A cysteine sits among the helical residues that form this binding site on a DUF86 domain-containing protein from Desulfovibrionaceae, with a pair of prolines a little earlier in the chain. The binder is a 68-residue miniprotein. Every structure and binding outcome described here is computed, not measured.

Target: MNKTDLGIFKLLDDMRISSERILATLEGQTRESFLDSEASWAAQDIIARRLSIIGEAAASLSRKYPDFCEKHPEIPFRVIIGMRNILVHDYGAIDWMLVWNTIQQDIPPLFAHVCSLMQLLDAD

Starting binder: MSEDERVAEEAMRAMAEIIKEELGEEYADSFRKTVKTIMSSGLSTQIKFSVLRSLLRLYLELIARERR

In silico complex, binder last:
């Protein structure tokens, strides 16, 4: 794997690890249990942190490897970076229903797509 | 591994052969390894299947693009 591919691979791996952690954290959660901050503040904190890590990795990919990002529209980089910006700048006003819906819709595909891209980079 | 997961893995092996025919061995090998990564995870069966459905959608879209 050349130096460029290794740099991309490491950022995708950051996204993989955090997306897997999000999925594991939400196992056994319902919408209602997750939105109950008194019962689920630890899960909410983990999710916010992991989404921020994913967004930072996506931002780094877009800055350092824009050609890669253009070739892989299956990863919605603009949406991911936008979510991170909200979490970092408006953390006191986080809309946890929006977060729940985004995770259910977007994290399983992200995990699948990132894993597949990492295998392609590793294969030569 | 559950019976449902075993059946799913067998279906994914068949899908990998279709991917090989349509996209070539490099893509088929990546698909097989990705399925293995998903299925060996500590995630529940339901989450594994949600992830597999997303992976299948990705590869079906890649096949559709190749045929154009």

The binder meets the target with its second helix, its third helix and the loop between them. Each design makes one replacement in the current lead, which at first is the starting binder.

The p.Leu43Ile variant's affinity for the target is estimated to be lower than that of the current lead. Leu43, in the binder's loop, rests against target Leu23 and Ala24, whereas the isoleucine design cannot be placed reliably on the target. The two side chains are equal in size, so branching next to the backbone may be what fits poorly.

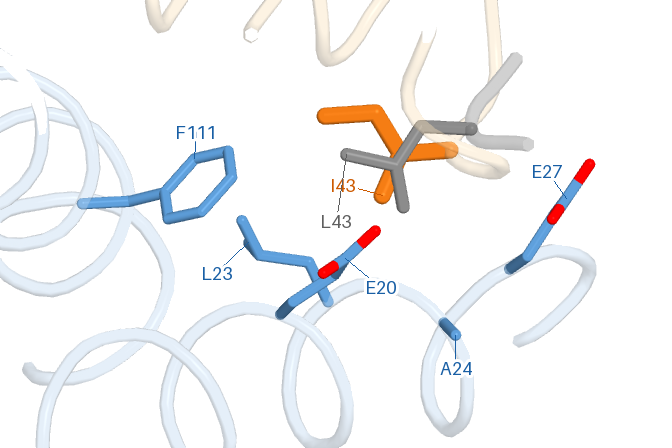
The p.Leu43Ile site with target Leu23, Ala24 and Glu27, showing the old side chain in gray, the new in orange and target residues in blue. Each close-up shows one of several predicted models, with close polar atoms joined by dashes; a bond that most other predictions lack is treated as absent in the text.

In a word, the prediction for p.Ser44His is worse, and by a wide margin. Binder Ser44, also in the loop, hydrogen-bonds to target Glu27 through both backbone and side chain. With histidine, no dependable complex emerges. A bulky ring probably cannot reproduce the close approach of a small hydroxyl.

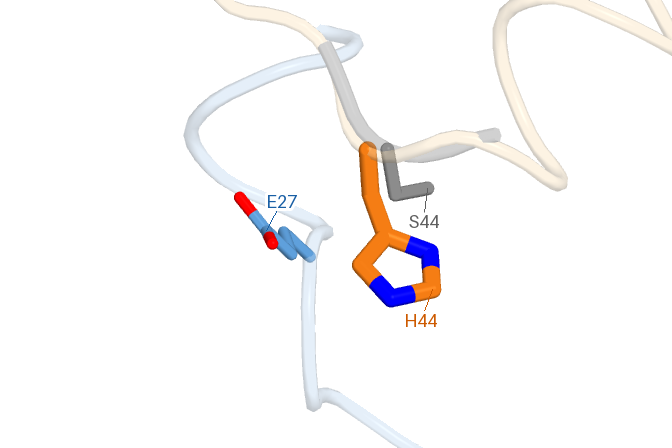
The p.Ser44His replacement beside target Glu27.

As far as binding goes, p.Val51Ile is predicted to be detrimental. Val51, on the binder's third helix, nestles among target Pro108, Phe111 and Ala112. Isoleucine adds only one carbon, yet the binder's position becomes uncertain, suggesting that valine already fills this nonpolar space.

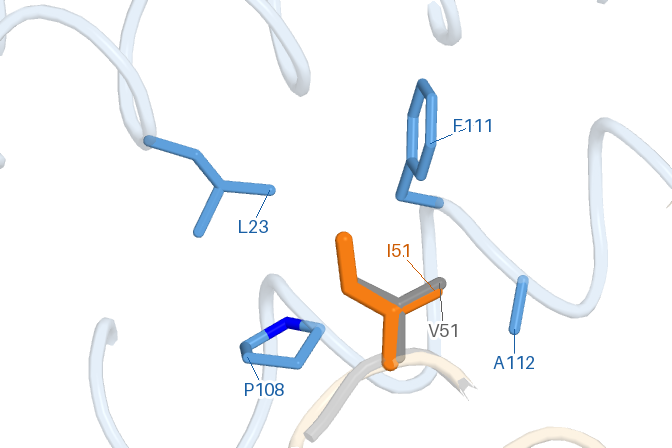
The p.Val51Ile replacement with target Pro108, Phe111 and Ala112.

The p.Leu58Thr replacement is expected to leave a much weaker binder. Leu58, farther along the third helix, lies against target Glu74 and His113, and the threonine design has no trustworthy placement. Even polar residues offer surfaces for packing, and threonine may be too short to reach them.

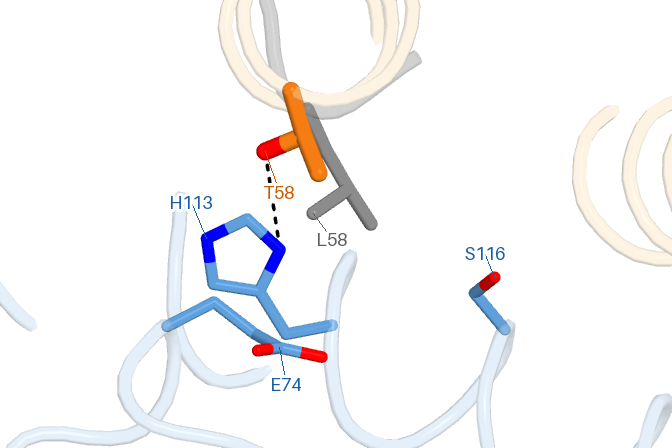
The p.Leu58Thr replacement near target Glu74 and His113.

With p.Ser54Leu, the modelled interaction is strongly disfavoured. Ser54 on the binder's third helix touches the ring of target Pro109. Leucine might seem a natural partner for proline, but the arrangement of the complex becomes doubtful, perhaps because the gap is too narrow.

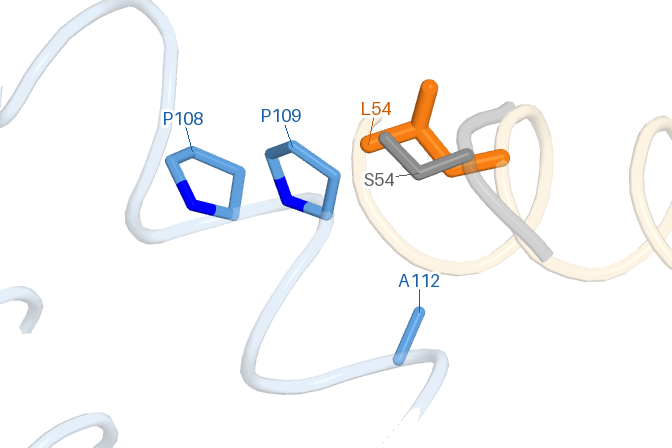
The p.Ser54Leu replacement with target Pro108, Pro109 and Ala112.

Carrying p.Leu55Ile, the binder is severely impaired in predicted binding. Leu55, on the third helix, only grazes target Ala112 and Ser116, yet the isoleucine design finds no convincing position. Such faint contacts do not explain so large a loss.

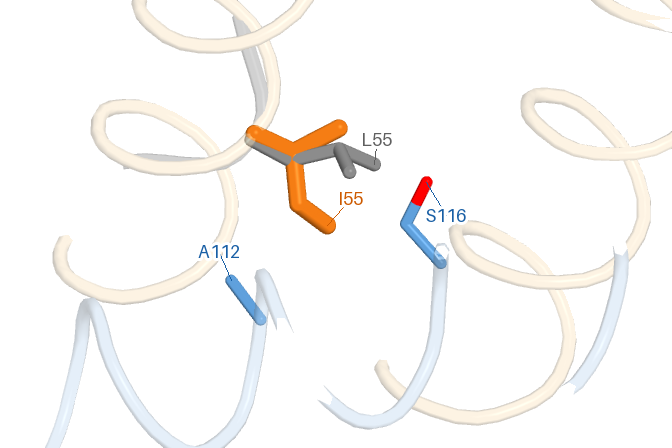
The p.Leu55Ile replacement near target Ala112 and Ser116.

The p.Ser50Thr variant's estimated affinity is higher than that of the current lead. Ser50, on the binder's third helix, just brushes target Pro108, while threonine packs against it. The added methyl group probably fills a small gap, enough to outweigh a hydrogen bond lost between binder Ser44 and target Glu27. This design becomes the current lead.

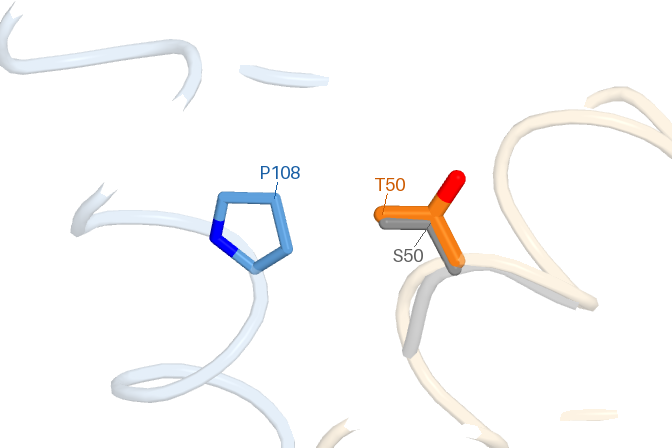
The p.Ser50Thr replacement beside target Pro108.

Summed up in a word, the computed result for p.Leu58Ile is worse. Isoleucine keeps contact with target His113 but trades Glu74 for Ala112. Together with the threonine result, this suggests that leucine's shape, branching farther from the backbone, better spans the distance to Glu74.

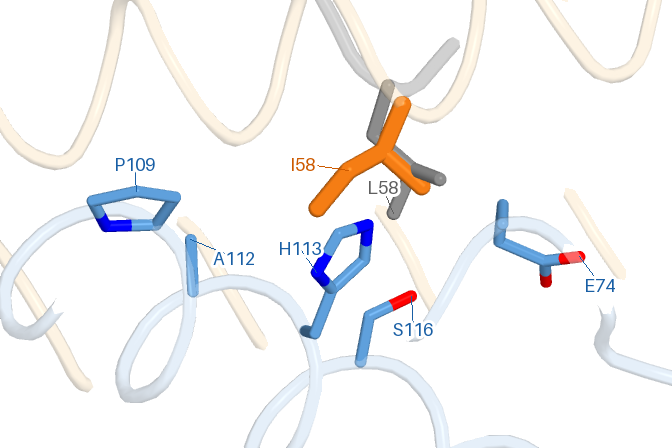
The p.Leu58Ile replacement with target Glu74, Ala112 and His113.

For target binding, p.Leu58Gln is predicted to be highly detrimental. Leucine's packing against target Glu74 and His113 gives way to an unreliable model of the complex. Glutamine has the length and could in principle hydrogen-bond to either, so the position seems to need nonpolar character as well as reach.

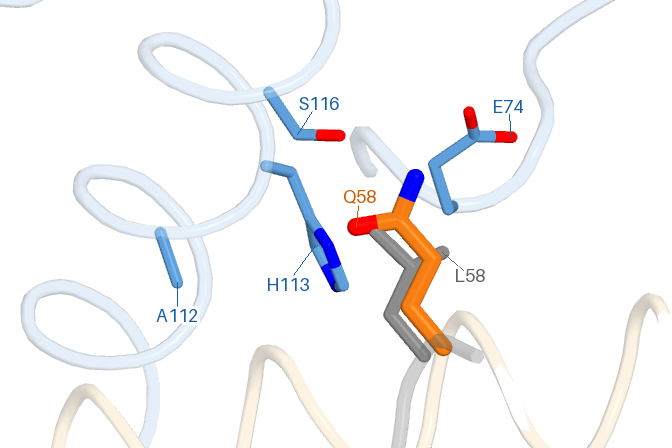
The p.Leu58Gln replacement with target Glu74, Ala112 and His113.

The p.Val51Phe replacement leaves a far weaker binder in the prediction. Where valine fits among target Pro108, Phe111 and Ala112, phenylalanine yields no credible bound position. Both larger side chains lose, the bulkier one by more, which points to crowding.

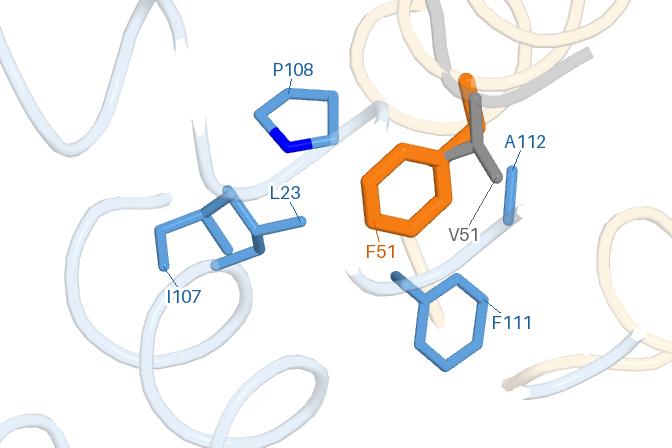
The p.Val51Phe replacement among target Leu23, Pro108, Phe111 and Ala112.

With p.Ile47Tyr, interaction with the target is expected to be disfavoured. Ile47, early in the binder's third helix, contacts target Leu23 and Glu27. Tyrosine keeps Leu23, gives up Glu27 and gains a hydrogen bond to target Gln104. That bond, which must compete with water, apparently does not repay the loss of isoleucine's compact fit.

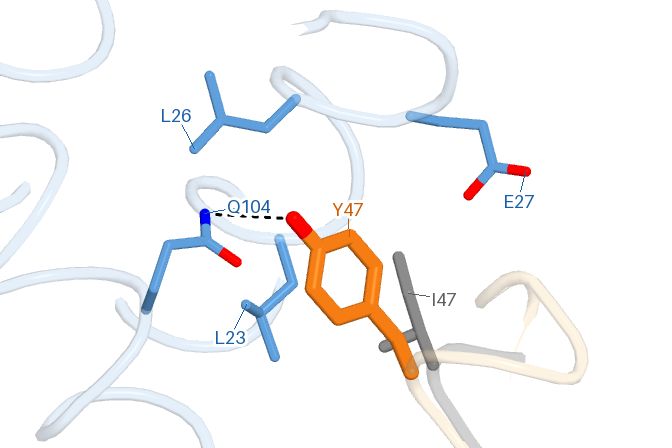
The p.Ile47Tyr replacement with target Leu23, Glu27 and Gln104.

Carrying p.Leu55Ala, the binder is predicted to bind far less well than the current lead. Leucine's light touch on target Ala112 and Ser116 is again succeeded by an uncertain complex. Since both shortening and reshaping it are costly, Leu55 may support the binder's own fold, though the interface contacts cannot show this.

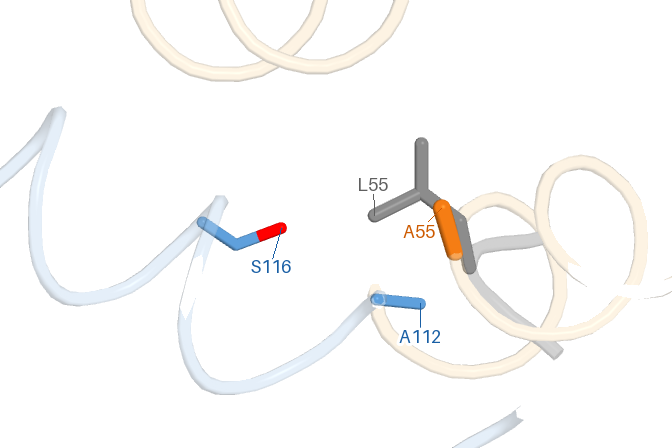
The p.Leu55Ala replacement near target Ala112 and Ser116.

The affinity of p.Ser30Ala is estimated to be far higher than that of the current lead. Ser30, on the binder's second helix, hydrogen-bonds to the backbone of target Ser116 and presses against Gln119 and Leu120. Alanine drops the bond and keeps the packing. It favours helices and has no hydroxyl to strip of water, either of which could explain the gain. The current lead now carries p.Ser30Ala/p.Ser50Thr.

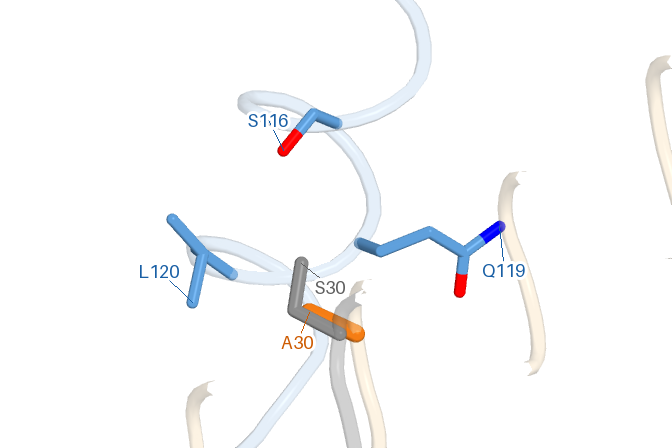
The p.Ser30Ala replacement with target Ser116, Gln119 and Leu120.

The one-word forecast for p.Ser54Ala is neutral. Alanine sits against target Pro109 just as serine does. Given the leucine result, small size seems to matter here more than the hydroxyl. The current lead keeps its serine.

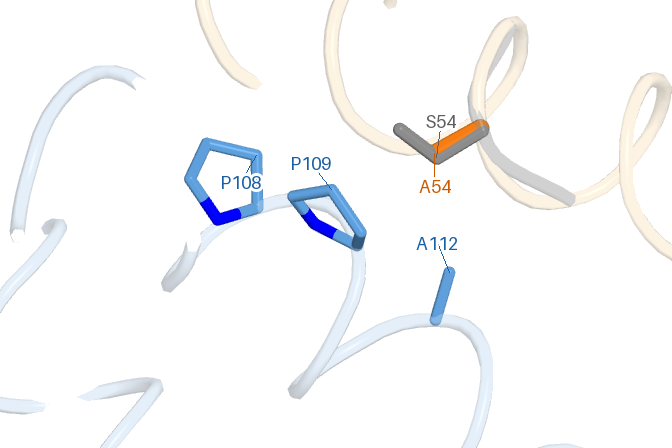
The p.Ser54Ala replacement with target Pro108, Pro109 and Ala112.

Where binding is concerned, p.Thr37Asn is computed to be detrimental. Thr37, on the binder's second helix, skims target Cys115 and Gln119, while asparagine skims only Gln119. A polar amide may suit the cysteine less well than threonine's methyl does, but these contacts are too slight for a firm explanation.

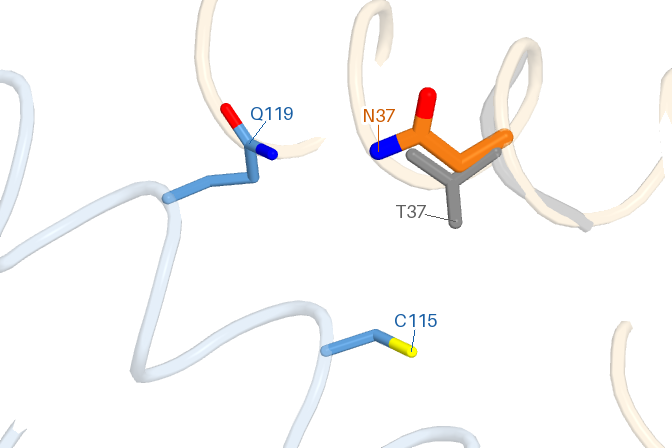
The p.Thr37Asn replacement near target Cys115 and Gln119.

The p.Glu26Lys replacement is predicted to leave a stronger binder. Glu26, on the binder's second helix, hardly reaches target Leu120, Ala123 and Asp124, whereas lysine packs against Leu120 and Ala123. Its long hydrocarbon stem probably suits these nonpolar residues. Removing a negative charge near Asp124 may also help, although no salt bridge appears. This replacement is carried forward.

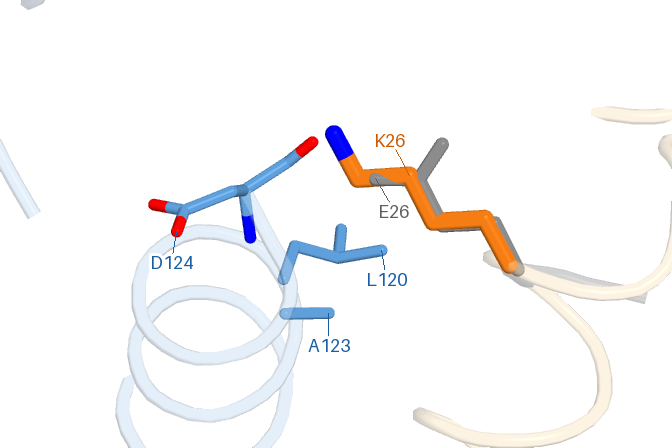
The p.Glu26Lys replacement with target Leu120, Ala123 and Asp124.

The best design overall is p.Glu26Lys/p.Ser30Ala/p.Ser50Thr. Its interface is modelled with confidence, and it is predicted to bind far better than the starting binder.

Final binder: MSEDERVAEEAMRAMAEIIKEELGEKYADAFRKTVKTIMSSGLSTQIKFTVLRSLLRLYLELIARERR

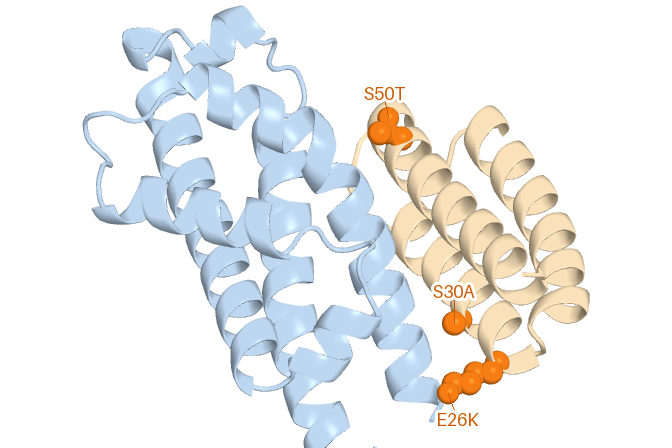
The whole final complex, with the target in pale blue, the binder in pale orange and the side chains changed from the start as orange spheres.

For this target, the predictions favour close packing by side chains of carefully matched size. On the binder's third helix, that means threonine at position 50 against target Pro108, valine at 51 among Pro108, Phe111 and Ala112, and serine or alanine at 54 against Pro109. They also favour isoleucine at 47 against target Leu23, leucine at 58 against Glu74 and His113, and leucine at 55 despite its scant contact. In the loop, the preference is for Leu43 against target Glu20, Leu23 and Ala24, and for a small Ser44, which hydrogen-bonds to Glu27 in the final model.

On the second helix, the predictions favour alanine at 30 against target Gln119 and Leu120, lysine at 26 along Leu120 and Ala123, and threonine over asparagine at 37. Binder Tyr27, Lys33 and Thr34 add packing, and Tyr59 on the third helix hydrogen-bonds to target Ser116, but these positions remain untested. The models discourage extra bulk at binder positions 44, 47, 51 and 54, and any of the tested substitutes for the leucines at 43, 55 and 58, even isoleucine. They also caution against judging a design by its hydrogen bonds, since its fit appears to count for more here.